Side-chain edits in a helical minibinder for a PKD domain protein

The surface covered by the binder combined short stretches of beta strand with neighbouring loops, one of them long and rich in charged and hydrophobic side chains. It belonged to a PKD domain-containing protein from Cytophagales, and the 69-residue minibinder lay against it with two helices.

Target sequence: MYKRAIYLLVLLATMACEPFDLTKKTFLTCAKPAAGIGYTVGRLDVTFFLENPQGDIGAVGWDPGDGSGKSRVGTRVTYNYSKAGTYTVTLTLANACDDNFTTTKQITVSN

Starting binder sequence: SLNKKIIVILEEIQGYLEMSIYLIKKEVRRRAKSLSGKEAEELEEIGSIIITILEFINKQIDKIKEYLQ

A model of the two together, with the target as the first chain:
Amino acid sequence: MYKRAIYLLVLLATMACEPFDLTKKTFLTCAKPAAGIGYTVGRLDVTFFLENPQGDIGAVGWDPGDGSGKSRVGTRVTYNYSKAGTYTVTLTLANACDDNFTTTKQITVSN
Amino acid sequence: SLNKKIIVILEEIQGYLEMSIYLIKKEVRRRAKSLSGKEAEELEEIGSIIITILEFINKQIDKIKEYLQ
């Protein structure tokens, strides 16, 4: 009697853990990527993130618009501007089916 | 703060994980298009296992970041 109760309690506890997603991935079809530019400002540090992401998004690139030529990679990145100013930030998305999406946003960074 | 610096580093690691997942998907798709149905299925299964592991690691990093905030 107690052994079955203990087994059921262990099973319930393991259900609370996030298991590996064993669903087979699909490689042949993609939905077109899209997202908005989200950001938060802390002095000269700006964190960029995707707003309302849609479709299949694989590669995510950010151009901070400060003439550095540096891009950042990832769905959430923190960039340190050297100067206060107004910048045009560019977000570029790509997926494994070679679909691309680009959008821009003007932001104000103050010290 | 130390927590904010750690979060920035974790986000950089996540960017590399996300790029790796993208490159694996792209390579599997490229090769599977030229393979027979059986060979393509085997390649896609291997790719799926690797991507599942990387996505799991990425989700664990999200949890660590949430704890540090």

All structures and binding effects described here were computed, not measured. Each variant was built on the best design so far, called the reference, and compared with it. Edits always refer to binder positions.

The first variant was Y22R+S48T. In helix 1, Y22 had rested against target G58, A59 and N95, while S48 in helix 2 had hydrogen-bonded to the backbone of target K25. Compared with the reference, the variant was predicted to bind far more weakly. It could not be placed reliably on the target, and either the lost aromatic ring or the added methyl group could have been responsible.

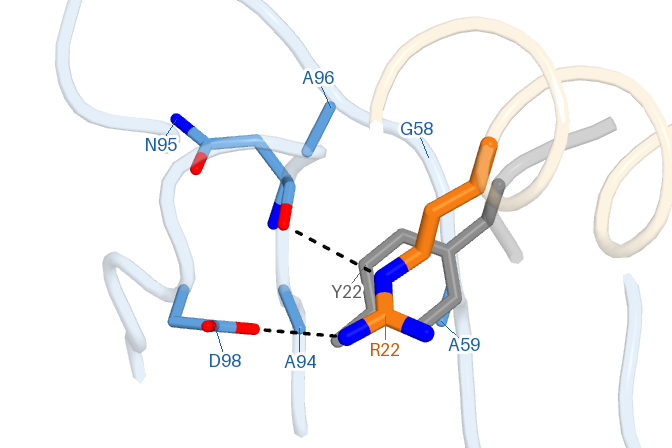
Y22R beside target G58, A59 and N95, with the old side chain gray, the new one orange and target residues blue. In every panel, a dashed line is a polar contact in that particular model; the description keeps to bonds found in a majority of the models.

I51Q changed a helix 2 isoleucine that lay against target K25 and F27. This form performed worse than the reference in the prediction. Glutamine only grazed those residues, and binder E18 and S48 also lost some packing. A polar amide was probably a poor partner for a phenyl ring and the hydrocarbon stem of a lysine.

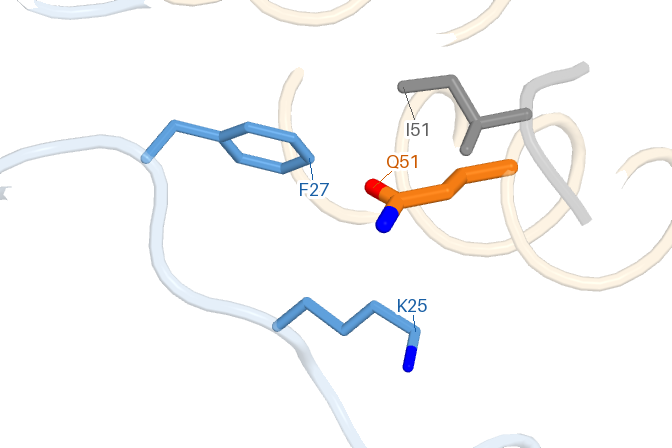
I51Q beside target K25 and F27.

Binding was next modelled for Y22T, which replaced the tyrosine over target G58, A59 and N95. The edit hurt predicted binding severely, leaving no dependable bound arrangement. Losing the tyrosine was thus damaging by itself, perhaps because a broad ring could cover the small glycine and alanine as neither threonine nor arginine could.

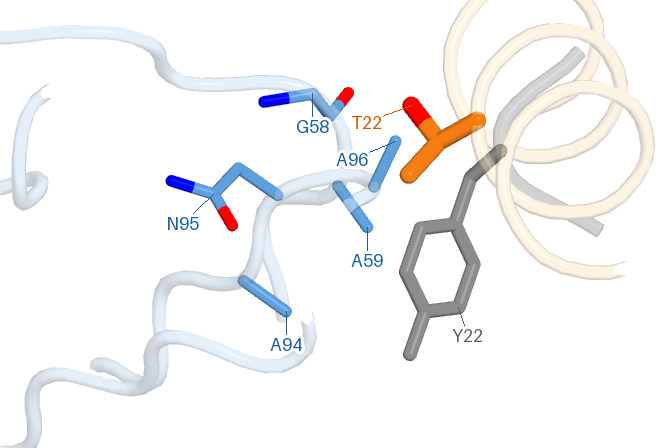
Y22T beside target G58, A59 and N95.

R29W put tryptophan in place of a helix 1 arginine that leaned on target F27 and C97. Predicted binding was diminished. The indole made only glancing contact with target F27, L28, A96 and C97, suggesting that a rigid ring followed this surface less well than a long, flexible chain.

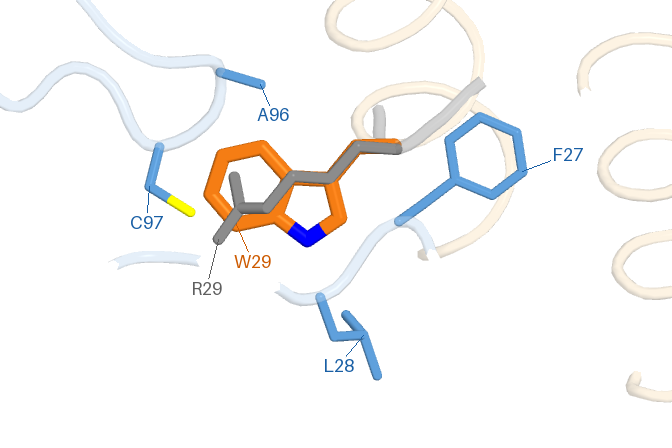
R29W among target F27, L28, A96 and C97.

E18K+R29L altered the same arginine along with binder E18, which had hydrogen-bonded to the backbone and side chain of target T75. The prediction was greatly reduced binding, and no trustworthy pose emerged. Lysine cannot accept hydrogen bonds as a carboxylate does, which offered one explanation, although the leucine may have added to the loss.

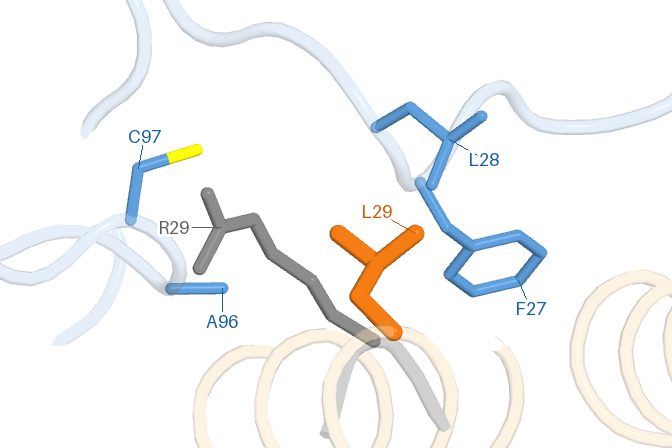
R29L near target F27, L28, A96 and C97, with the variant laid onto the earlier design's pose.

E45Q removed a charge from a helix 2 position with no lasting target contact. Variant and reference were expected to bind about equally. The glutamine likewise stayed free of the target, which probably explained the tolerance, though binder M19 gained contact with target A59. The starting design remained the reference.

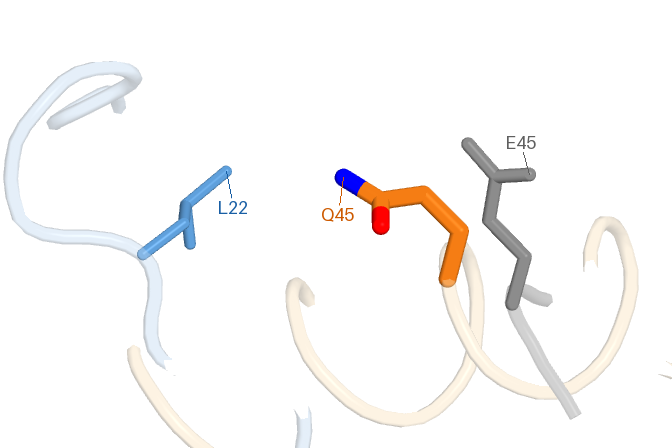
E45Q shown with target L22.

Y16S+T52N paired an edit at Y16, which had no regular partner on the target, with one at T52, which had hydrogen-bonded to the backbone of target D21. This form was predicted to perform better and became the reference. Neither new residue held a steady contact in this model, although binder E11 gained a hydrogen bond to target T78. The local contacts did not explain the gain, and neither edit could be credited alone.

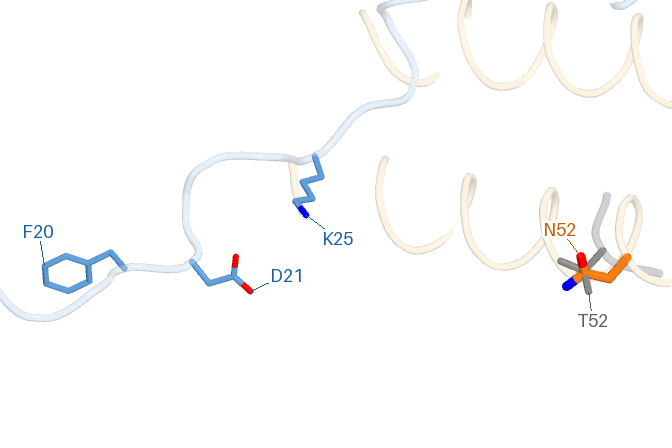
T52N near target F20, D21 and K25.

Binding was then evaluated for K65I, at a helix 2 lysine that sat close to the similarly charged target R76. The edit helped predicted binding and was carried forward. Isoleucine scarcely reached the arginine, so relief of repulsion seemed a likelier cause than new packing. Binder E11 also gained a hydrogen bond to the backbone of target T78.

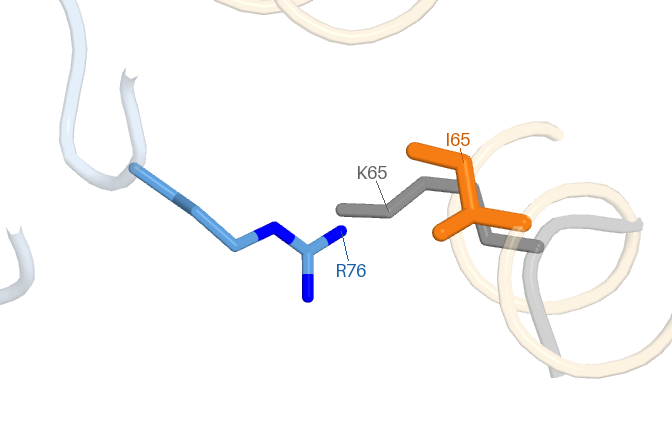
K65I beside target R76.

E18T shortened the helix 1 residue that bonded to target T75. Modelled binding was sharply diminished. Threonine lost those bonds and merely brushed target G58, while binder V8, E12 and R29 lost contacts with target T78, R72 and L28, respectively. The glutamate apparently helped to seat much of the helix.

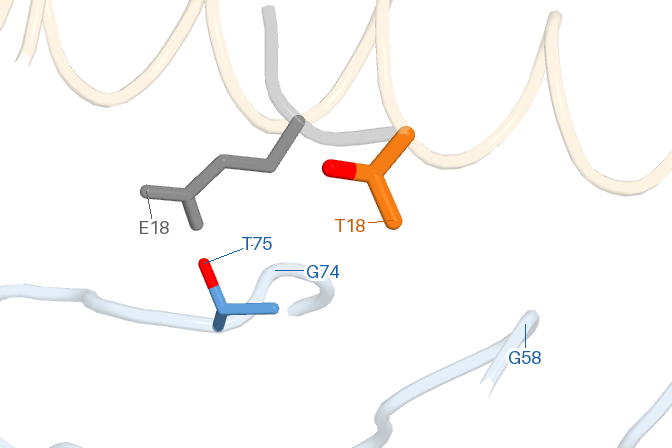
E18T near target G58, G74 and T75.

R29V+I65Q replaced the arginine now lying against target F27, L28 and C97, and the isoleucine at the fringe of target R76. The variant was predicted to bind more weakly than the reference. Valine retained only target F27, while glutamine formed a hydrogen bond to target R76. Lost packing at position 29 may have outweighed that bond, but the two effects were not separated.

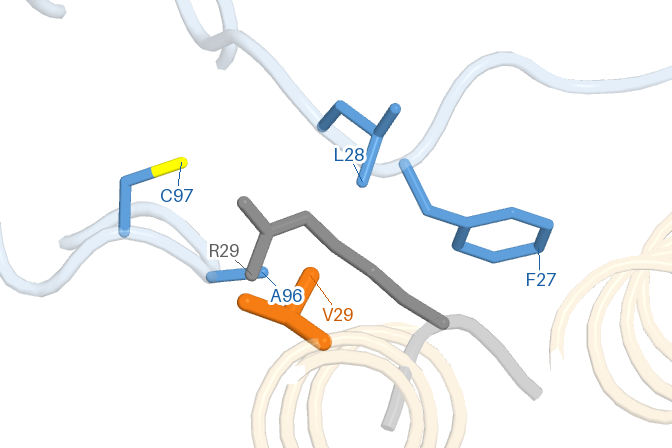
R29V among target F27, L28, A96 and C97.

E11D+E18N shortened two binder glutamates. E11 had formed a salt bridge with target R76 and hydrogen bonds with target T78, and E18 had held target T75. In the prediction this form performed far worse than the reference, and its position on the target was uncertain. Both replacements could still accept hydrogen bonds, so insufficient reach was a plausible cause, as was the charge lost at position 18.

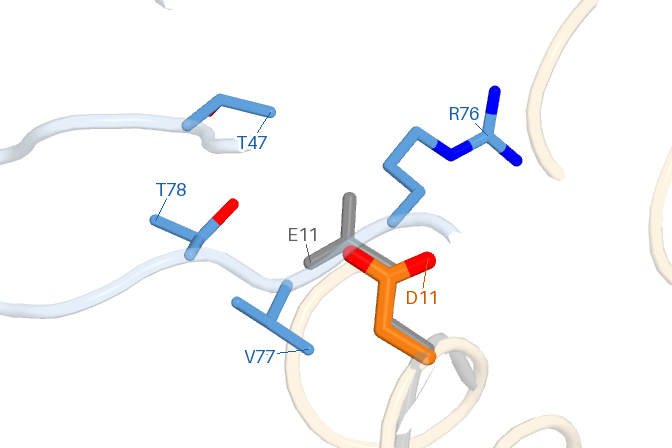
E11D near target R76 and T78, with the variant laid onto the earlier design's pose.

E11Y+A32I changed the same partner of target R76 and T78, together with a helix 1 alanine that had no stable target contact. The pair helped computed binding, and both edits entered the reference. Tyrosine exchanged the polar bonds for packing against target T47 and R76, isoleucine reached target L28, and binder F56 gained contact with target E18. Added nonpolar contact probably helped, though this comparison alone could not assign it to one edit.

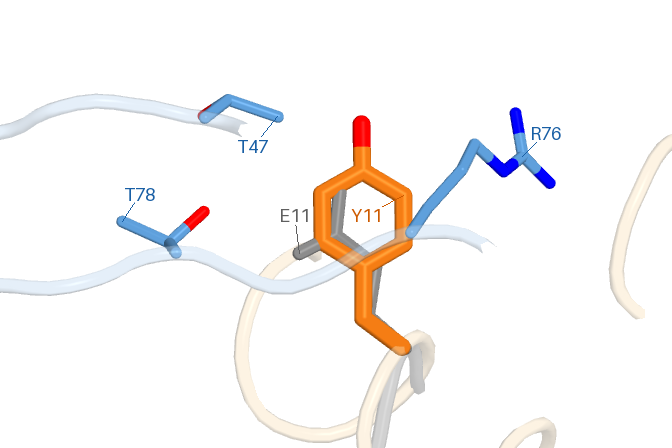
E11Y near target T47, R76 and T78, with the old binder laid onto the new pose.

In V28M+E41K, the original valine had rested on target F27 and the glutamate had just skimmed target K24. Predicted binding was essentially preserved, and the reference stood. Methionine kept the contact with target F27, while lysine found no steady partner. Binder I32 also reached that ring, but binder R29 lost a hydrogen bond to the backbone of target L28, so small changes may have cancelled.

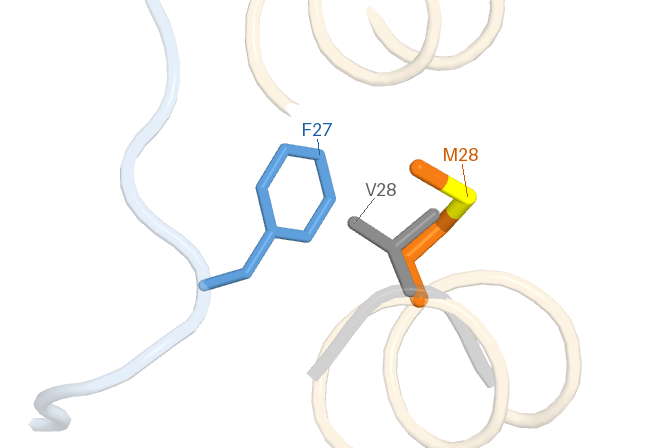
V28M beside target F27.

E18F+R29K replaced the glutamate bonded to target T75 and the arginine spanning target F27, L28 and C97. The prediction was a large reduction in binding. The binder shifted, bringing phenylalanine against target P53, Q54, G55 and I57 and drawing binder Y11 and Q14 away from target R76. Lysine only brushed target F27 and L28. Losing the polar anchor probably let the helix slip, and its new contacts did not compensate.

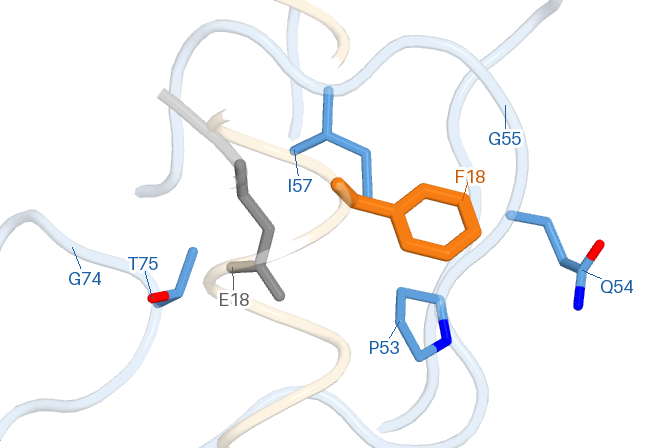
E18F with target P53, Q54, G55, I57 and T75.

Y11D+E18D placed aspartate where tyrosine had covered target T47 and R76 and where glutamate had held target T75. The variant was expected to bind far more weakly than the reference. Binder D11 formed a salt bridge with target R76, but D18 hardly reached target G58 and T75, and binder D62 lost its own bridge to that arginine. Although both edits could have mattered, negative charge at position 18 seemed insufficient without glutamate's length.

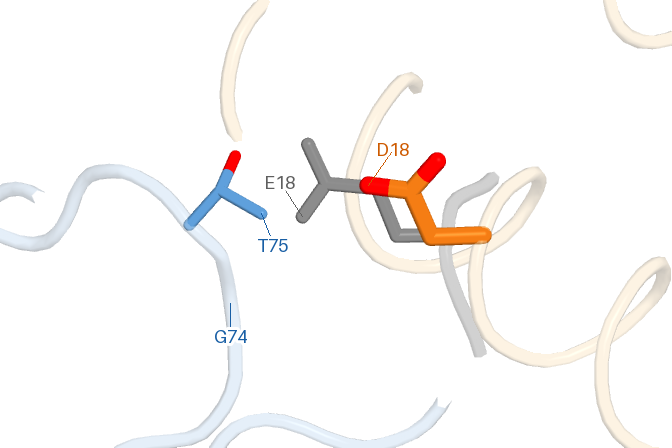
E18D near target G74 and T75.

R29L, now made alone, removed the arginine that contacted target F27, L28 and C97 and bonded to the L28 backbone. The modelled form performed worse than the reference. Leucine kept target L28 and C97 but lost F27 and the hydrogen bond, and binder F56 parted from target E18. Hydrophobicity apparently could not replace arginine's reach and polar tip.

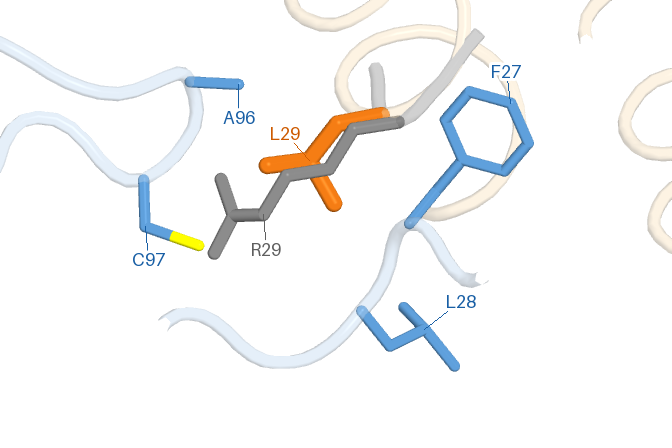
R29L among target F27, L28, A96 and C97.

Y11E returned glutamate to the position where tyrosine lay against target T47 and R76. It neither helped nor hurt predicted binding appreciably, so tyrosine was retained. The salt bridge to target R76 and hydrogen bonds to target T78 reappeared. Polar bonding and aromatic packing thus seemed comparable here, which pointed to A32I as the source of the earlier joint gain.

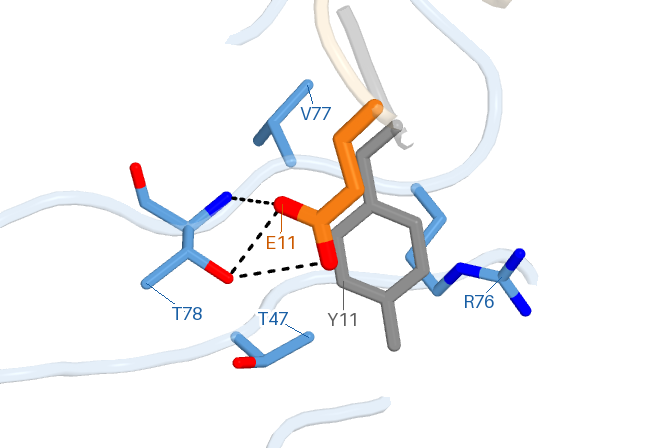
Y11E near target T47, R76 and T78.

The best design overall carried E11Y+Y16S+A32I+T52N+K65I. It was predicted to bind far better than the start, with a confidently modelled interface. In this complex, unlike the model in which it first appeared, binder N52 lay against target F20 and D21 and hydrogen-bonded to target K25 and the backbone of target D21 and T23.

Final binder sequence: SLNKKIIVILYEIQGSLEMSIYLIKKEVRRRIKSLSGKEAEELEEIGSIIINILEFINKQIDKIIEYLQ

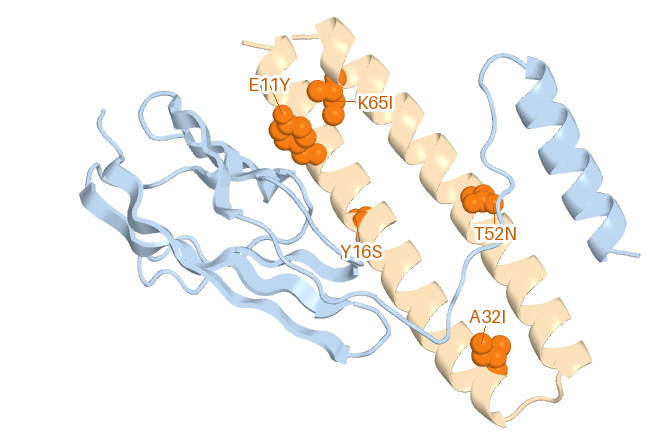
The whole final complex, with the target pale blue, the binder pale orange and side chains that differ from the start as orange spheres.

For this target, the predictions favored three anchors on helix 1: glutamate at 18 to bond with target T75, tyrosine at 22 to cover target G58, A59 and N95, and arginine at 29 to span target F27, L28 and C97. They also favored hydrophobic side chains at binder positions 28, 32 and 51, around target F27 and L28. Near target R76, position 11 accepted glutamate or tyrosine, and position 65 did better with isoleucine than with lysine. Asparagine at 52 could engage the long loop, though its benefit was never isolated. The models argued against shortening or otherwise replacing binder E18, removing the ring at 22, exchanging the arginine at 29, making position 51 polar, and placing positive charge beside target R76.